# Designing a nanobody against a bacterial NTPase

This site on a bacterial NTPase poses a problem of mixed chemistry. Acidic and basic side chains sit beside nonpolar ones, and loops expose backbone groups that need hydrogen-bond partners once water is displaced. A binder has to cover the greasy parts without stranding the polar ones. The binder here is a nanobody that reaches the site mainly through its third binding loop, CDR3, with further contacts from CDR1 and CDR2.

Target sequence: MGALFLTGRPGVGKTTLLMRVLEGTKLRAGGFYTQEVREGGGRVGFRIRSLSGEEGTLARKGLGSPCRVGRYGVNVEDLERVGVAALEKAIAEAELIVVDEVATMELCSERFKEAVRKALDSGKPVLGTIQMKSHPFLDEVRSRSDVRVLEVKEGKEREILEEVKGWLTEQIGGHHGDLEGKGSSRRS

Starting nanobody: QVQLVESGGGSVQAGGSLRLSCAASGKISSIYVMGWFRQAPGKEREGVAALDVGDGRTYYADSVKGRFTVSLDNAKNTVYLQMNSLKPEDTALYYCAAARRRSLGSLPPDLYKYWGQGTQVTVSA

A model of the two together, with the target as the first chain:
Amino acid sequence: MGALFLTGRPGVGKTTLLMRVLEGTKLRAGGFYTQEVREGGGRVGFRIRSLSGEEGTLARKGLGSPCRVGRYGVNVEDLERVGVAALEKAIAEAELIVVDEVATMELCSERFKEAVRKALDSGKPVLGTIQMKSHPFLDEVRSRSDVRVLEVKEGKEREILEEVKGWLTEQIGGHHGDLEGKGSSRRS
Amino acid sequence: QVQLVESGGGSVQAGGSLRLSCAASGKISSIYVMGWFRQAPGKEREGVAALDVGDGRTYYADSVKGRFTVSLDNAKNTVYLQMNSLKPEDTALYYCAAARRRSLGSLPPDLYKYWGQGTQVTVSA
């Protein structure tokens, strides 16, 4: 089993595209995703949500925290309570592991890094987003032989969507250890 | 292309029971999770219960565990919410929702694509 990460410029629609891939799939997904939070038309932070319904604050302007990314303080406690916990549950119980995003805010947590490594080593398909930025941990993830990275570019969203859906279909129907009438991967 | 119609709301005294129904129609073969949400005045919409229509697995908010039961009648494409031991804090507008994705639990509301119009539940002290 492998992993596929979408990457690209901030705001290019990586999370939206990832969520569209998940629509219509039969795989039981676990993990988390992130969304910006706006007040009065301005971005004030980011929330973190698990696919099992837990919610927390990932980062917020003015939040006191020993870990800051730009103007945002990172809520490491919520990142671990919601994000890391969701990954750990997905490793144990899901058919598809979703991680949105492997990025500098999330790297404030060593437990998060460990959970990502475990997810990638789990033998389960991993679908996620990863920040473009050069960083030792991000480079570690991208350099793995079982990790595929696709850049989302404006105007190419449909092509990327179909490619990711094709990859996901291969994870569903690919490699059964069973000889009953099959032995080849399927693509659509 | 999916329509959800709730019914069964009403007024009841604390300790009482109500059963909500949510009939689904249209292109329902793509629906993997049915959920119940509620919204009290001045509060955000919150998840109450959810059911995976494929394997029957159910999920509940902590505030309703042991009191509410979600179930599915496949023949009628109808999801029920049996609400027992009702409390005044259960007073809310209750919504049925449907999602085209599966998860290990109840999905957040922004991942539900289809919503009903809601049915009022009022629990008096």

All structures and binding effects described here are computed, and nothing has been measured. Residues are numbered sequentially along each chain, without an antibody numbering scheme. Each candidate carries one edit and is compared with the baseline, meaning the best design so far.

## The CDR3 loop

The first candidate carries L111F, replacing a CDR3 leucine that rests against target Tyr33. The predicted effect is strongly negative. The nanobody can no longer be placed reliably on the target, so there are no new contacts to inspect. An aromatic neighbor can suit a tyrosine, but phenylalanine is larger and flatter than leucine, and it may not fit the space available.

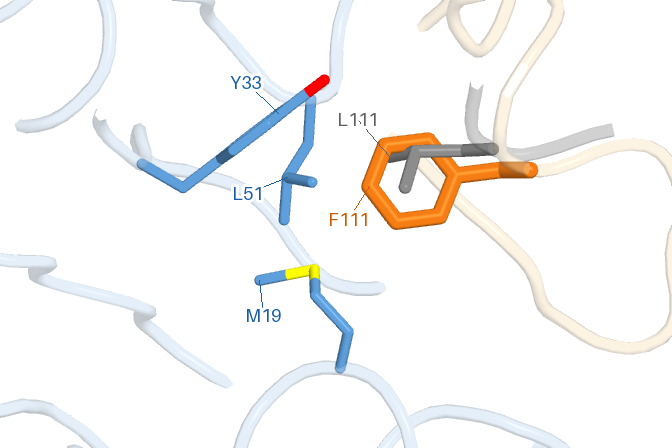
The L111F edit, with the old side chain in gray, the new one in orange, and target Met19, Tyr33 and Leu51 in blue. Each close-up shows one of several predicted models, with close polar atoms joined by dashes; the text goes by what most predictions agree on, which may be fewer bonds.

R102W changes an arginine that lies along target Lys26 and Arg28, close to the latter's positive charge. Its side chain hydrogen-bonds to the Lys26 backbone, while its own backbone pairs with that of target Ala29. Here too the predicted effect is strongly negative, and no dependable binding arrangement emerges. Tryptophan removes the apparent repulsion, but its rigid ring probably cannot reproduce the reach and hydrogen bonding of arginine.

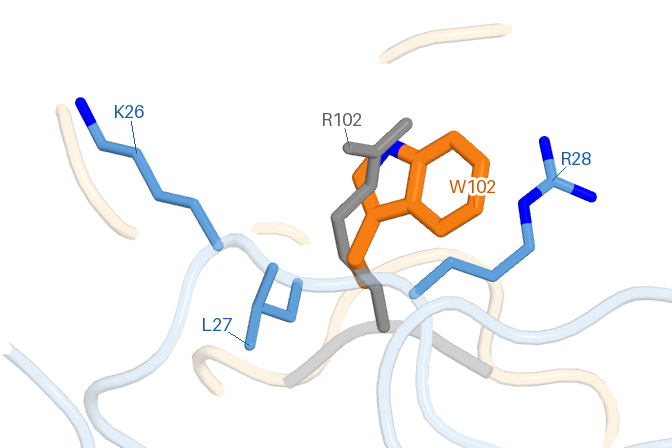
R102W, shown with target Lys26, Leu27 and Arg28.

In L107E, glutamate replaces a leucine that only grazes target Leu51. This candidate has a large negative predicted effect, again without a trustworthy model of the complex. Losing such a faint contact hardly explains that. The leucine may instead support the fold of CDR3, a role that a charged side chain would fill poorly.

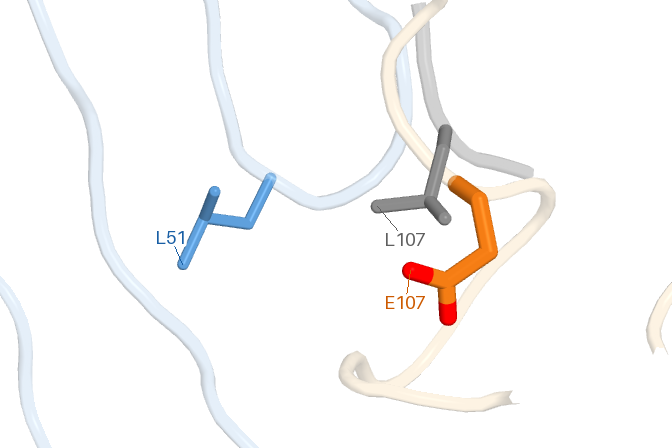
L107E beside target Leu51.

S106G removes the side chain from a serine whose backbone hydrogen-bonds to the backbone of target Gly53. The predicted effect is positive, and this candidate becomes the baseline. The glycine loses that bond and makes only light contact with target Leu51, Ser52 and Gly53, so the contacts do not account for the gain. One possibility is that the loop settles more comfortably with glycine than with serine.

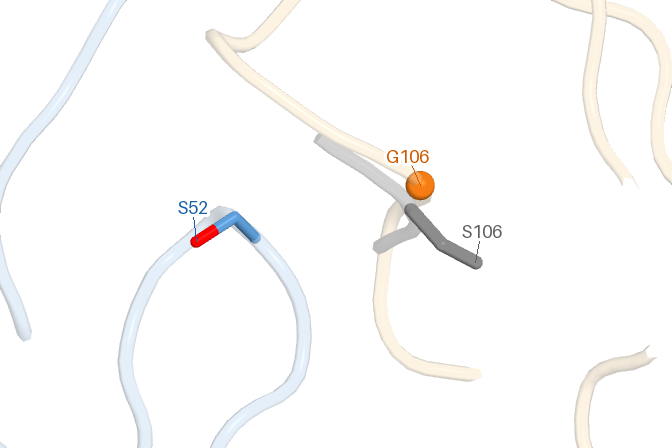
S106G beside target Ser52.

## CDR1 and the middle of CDR3

Over in CDR1, Y32E replaces a tyrosine that covers target Gly24, Thr25 and Lys26 and hydrogen-bonds to the Gly24 backbone. The predicted effect is about neutral, so the baseline keeps its tyrosine. Glutamate trades those contacts for a salt bridge to Lys26. Elsewhere, binder Arg101 gains contact with target Met19 and Leu22, while binder Arg100 loses its backbone hydrogen bond to Gly24. The gains and losses plausibly cancel.

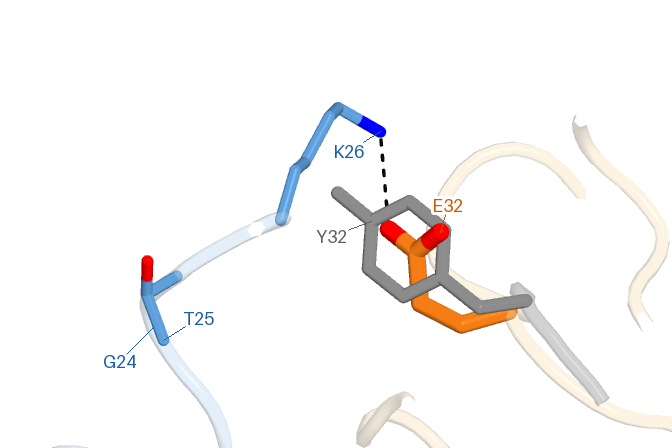
Y32E with target Gly24, Thr25 and Lys26.

L107F puts an aromatic ring in place of the binder leucine that brushes target Leu51. The result is a strongly negative predicted effect. Phenylalanine makes no lasting contact with the target, and its neighbors suffer too: binder Pro108 loses its packing against target Tyr33 and Gly53, and binder Leu111 also leaves Tyr33. Since both a charged and a bulkier nonpolar replacement fare badly, leucine's particular shape probably helps position this stretch of the loop.

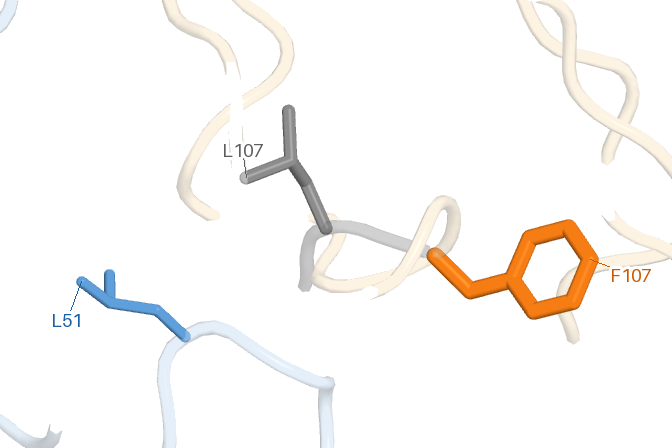
L107F, shown with target Leu51.

With G106Q, a long polar side chain replaces the glycine that skims target Leu51, Ser52 and Gly53. The predicted effect is essentially neutral, and glycine stays. Glutamine restores the backbone hydrogen bond to Gly53 and shows that a larger residue can be accommodated. Serine makes the same bond yet falls behind glycine, so that bond alone cannot explain the preferences here.

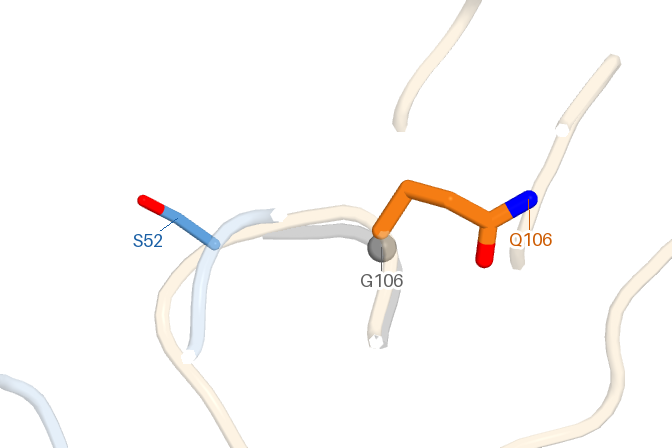
G106Q next to target Ser52.

## Around target Arg49 and Arg28

D110A trims a CDR3 aspartate that forms a salt bridge with target Arg49, hydrogen-bonds to target Tyr33 and Gln35, and also lies against that tyrosine. Its predicted effect is strongly negative, leaving the nanobody with no reliable placement. Alanine's methyl group can neither pair with a charge nor accept a hydrogen bond, which suggests that the carboxylate anchors this part of the loop.

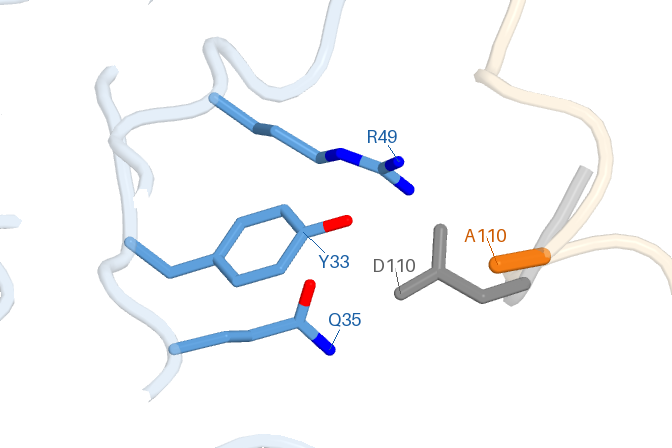
D110A with target Tyr33, Gln35 and Arg49.

D110E lengthens the same aspartate, the partner of target Tyr33, Gln35 and Arg49, by one methylene group. This time the predicted effect is close to neutral, and the baseline is unchanged. Glutamate keeps the Arg49 salt bridge and the Tyr33 hydrogen bond and nestles against both residues. The Gln35 bond disappears, as does the packing of binder Arg101 against target Glu23. Taken with the alanine result, this suggests that having an acid matters more than its exact length.

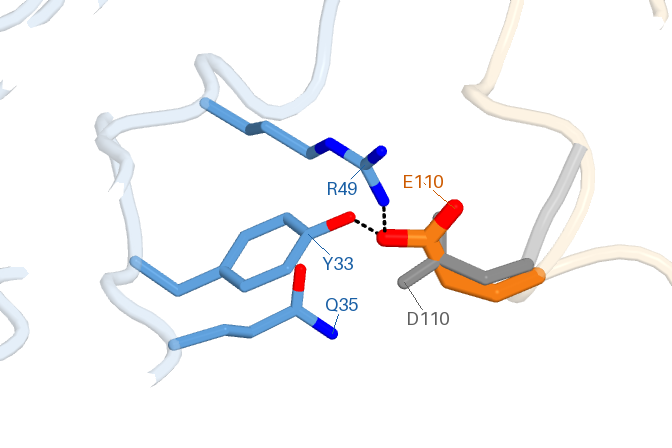
D110E with target Tyr33, Gln35 and Arg49.

The R102I candidate swaps in isoleucine for the arginine that runs along target Lys26 and Arg28 and bonds to the target backbone at Lys26 and Ala29. The predicted effect is sharply negative, and the modelled complex is too uncertain to interpret. A compact hydrophobe thus serves no better than tryptophan. The likely requirement is a long, flexible side chain with a hydrogen-bond donor at its tip.

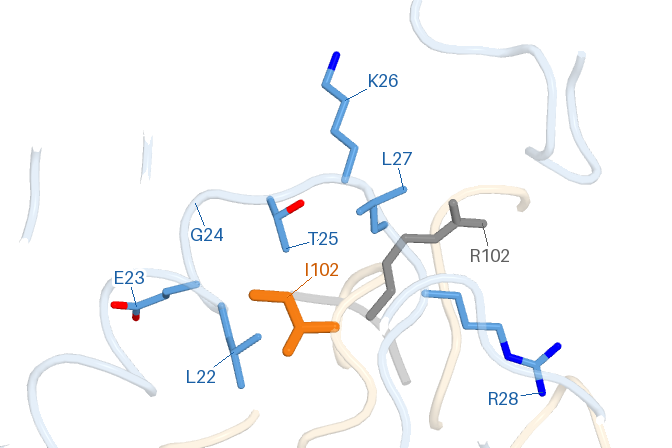
R102I alongside the target stretch from Leu22 to Arg28.

In CDR2, R57D reverses the charge of an arginine that leans against target Arg28, positive beside positive. A large negative predicted effect follows. The aspartate does form a salt bridge with Arg28, so the new contact does not explain the result. Binder Asp52 and Asp55 already pair with that arginine, and another acid may crowd the area with negative charge while giving up the longer side chain's packing.

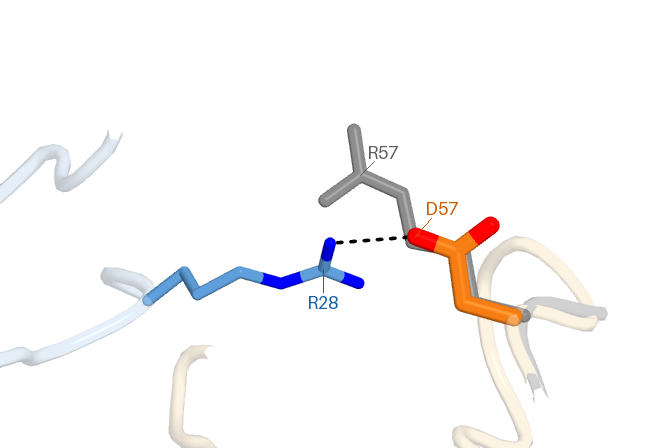
R57D beside target Arg28.

## Beside target Gly53 and Gly24

G106T introduces threonine where the binder's glycine lightly meets target Leu51, Ser52 and Gly53. The predicted effect is negative. Threonine only brushes Ser52 and Gly53, although binder Leu104 gains a hydrogen bond from its backbone to target Lys89 and binder Pro108 now reaches target Arg49. Size alone is an unlikely cause, because glutamine is tolerated. Threonine branches right next to the backbone, which may restrict the loop's shape.

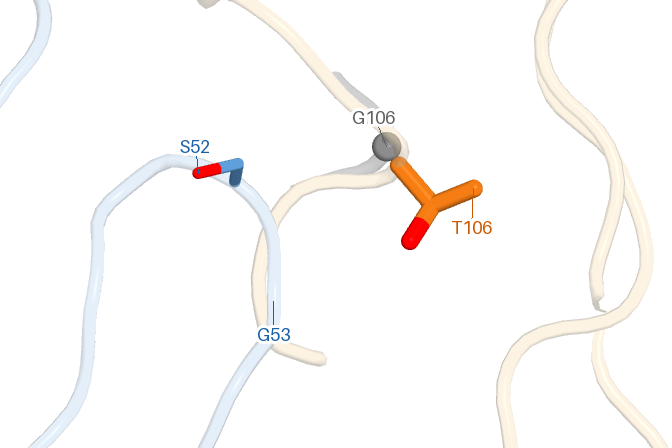
G106T with target Ser52 and Gly53.

Y32V exchanges the CDR1 tyrosine, which spans target Gly24 to Lys26 and bonds to the Gly24 backbone, for valine. For this candidate the predicted effect is strongly negative. Valine scarcely reaches Lys26, and a new contact between binder Arg101 and target Leu22 does not make up for it. The position seems to need a real grip on this target loop, which tyrosine supplies through its ring and hydroxyl and glutamate through its charge.

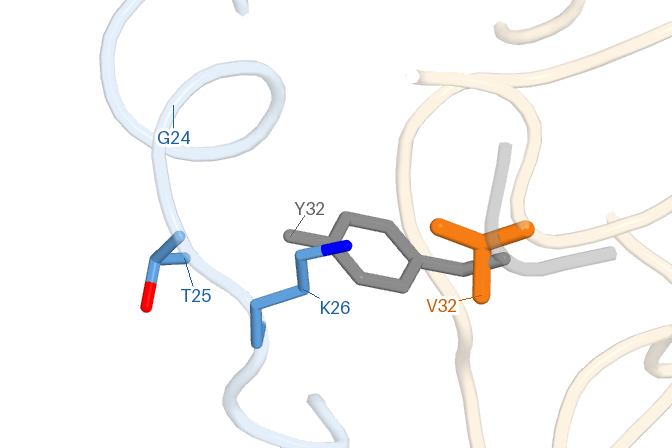
Y32V with target Gly24, Thr25 and Lys26.

## Around target Glu23 and Glu93

K113N replaces a CDR3 lysine that forms a salt bridge with target Glu23 in the baseline. The edit has a positive predicted effect and is carried forward alongside S106G. Asparagine holds Glu23 through a hydrogen bond, and binder Arg101 gains packing against target Met19 and Leu22. With binder Arg100 and Arg101 already near Glu23, the lysine's charge may be surplus, and a shorter neutral partner may let its neighbors settle better.

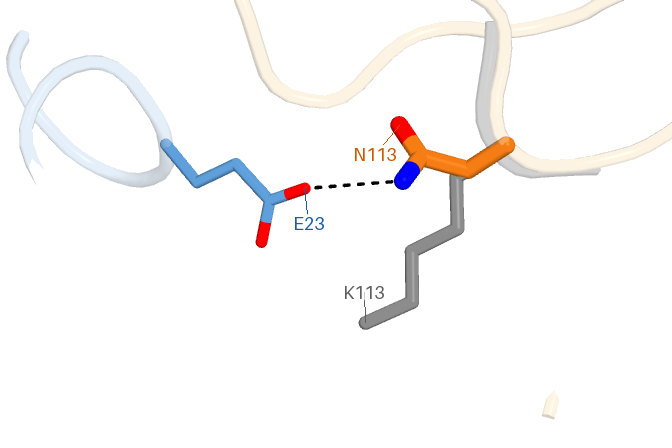
K113N beside target Glu23.

R101M alters one of those neighbors. The arginine lies across target Met19, Leu22 and Glu23, with a salt bridge to Glu23 and a hydrogen bond to the Met19 backbone. The predicted effect is positive, so this edit also joins the baseline. Methionine gives up the polar interactions but keeps the packing against the same residues. The useful part of the arginine is probably its hydrocarbon stem, and methionine offers a similar surface without the cost of partly burying a charge.

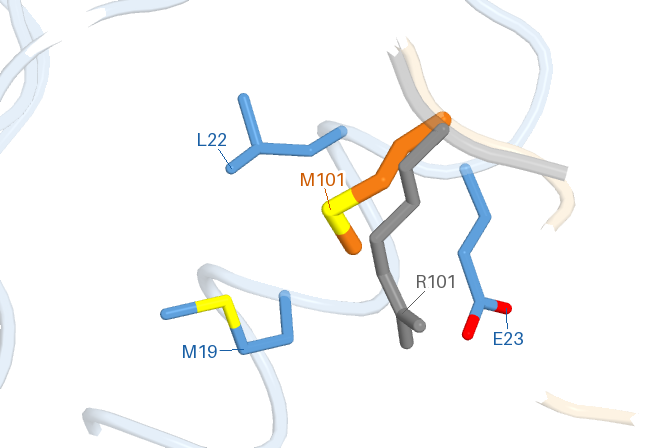
R101M with target Met19, Leu22 and Glu23.

L104Y enlarges a CDR3 leucine that sits among target Arg28, Gly30, Lys89, Glu93 and Ala94, its backbone paired with that of target Ala29. The predicted effect comes out negative, and leucine stays. Tyrosine keeps the backbone pairing and adds a hydrogen bond to Glu93, but it loses touch with Gly30 and Ala94. Those small residues probably line a recess that takes leucine more snugly than a long, flat ring.

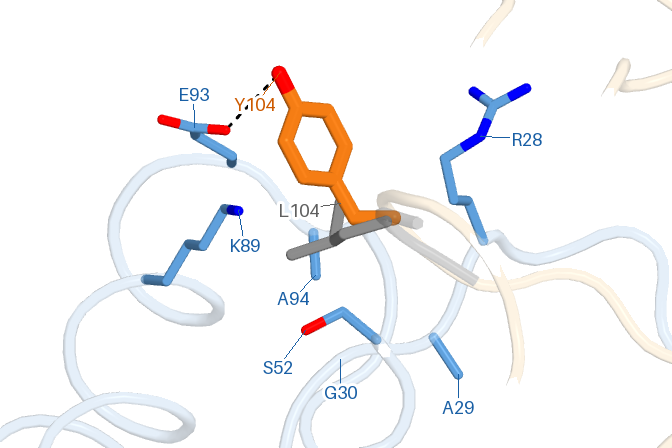
L104Y among target Arg28, Ala29, Gly30, Ser52, Lys89, Glu93 and Ala94.

## The whole interface

The best design overall combines S106G, K113N and R101M, all in CDR3. Relative to the starting nanobody, their joint predicted effect is strongly positive, and the interface is modelled with confidence.

Final sequence: QVQLVESGGGSVQAGGSLRLSCAASGKISSIYVMGWFRQAPGKEREGVAALDVGDGRTYYADSVKGRFTVSLDNAKNTVYLQMNSLKPEDTALYYCAAARMRSLGGLPPDLYNYWGQGTQVTVSA

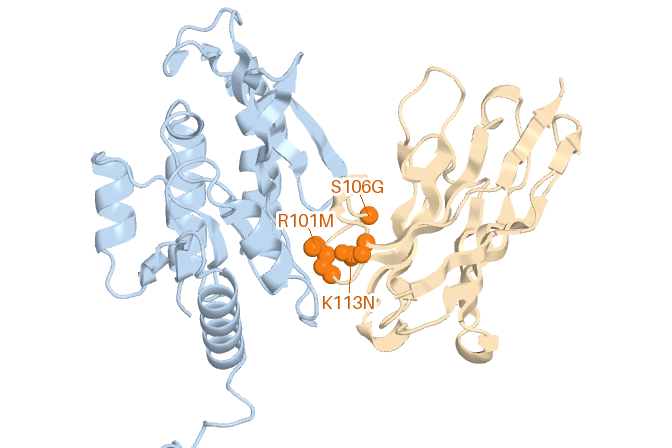
The whole final complex, with the target in pale blue, the binder in pale orange and the side chains changed by R101M, S106G and K113N as orange spheres.

The predictions favor a binder whose CDR3 carries most of the interface. It should have arginine at 102 to reach the target backbone, leucine at 104 against target Gly30 and Ala94, and an acid at 110 facing target Tyr33 and Arg49. Leucine is also preferred at 111, against Tyr33, and at 107, where it probably shapes the loop. Outside CDR3, position 32 can engage target Lys26 with either tyrosine or glutamate, and binder Arg57 is best kept beside the aspartates that pair with target Arg28.

Near target Met19, Leu22 and Glu23, the predictions favor less positive charge on the binder: methionine at 101 and asparagine at 113, with binder Arg100 supplying the salt bridge to Glu23. Position 106 does best with glycine or glutamine.

The binder changes to avoid are aromatic rings in place of the leucines at 104, 107 and 111, an acid at 107 or 57, isoleucine or tryptophan at 102, alanine at 110, valine at 32 and threonine at 106. On this surface, an added salt bridge or hydrogen bond is not enough to improve predicted binding when it comes at the expense of packing.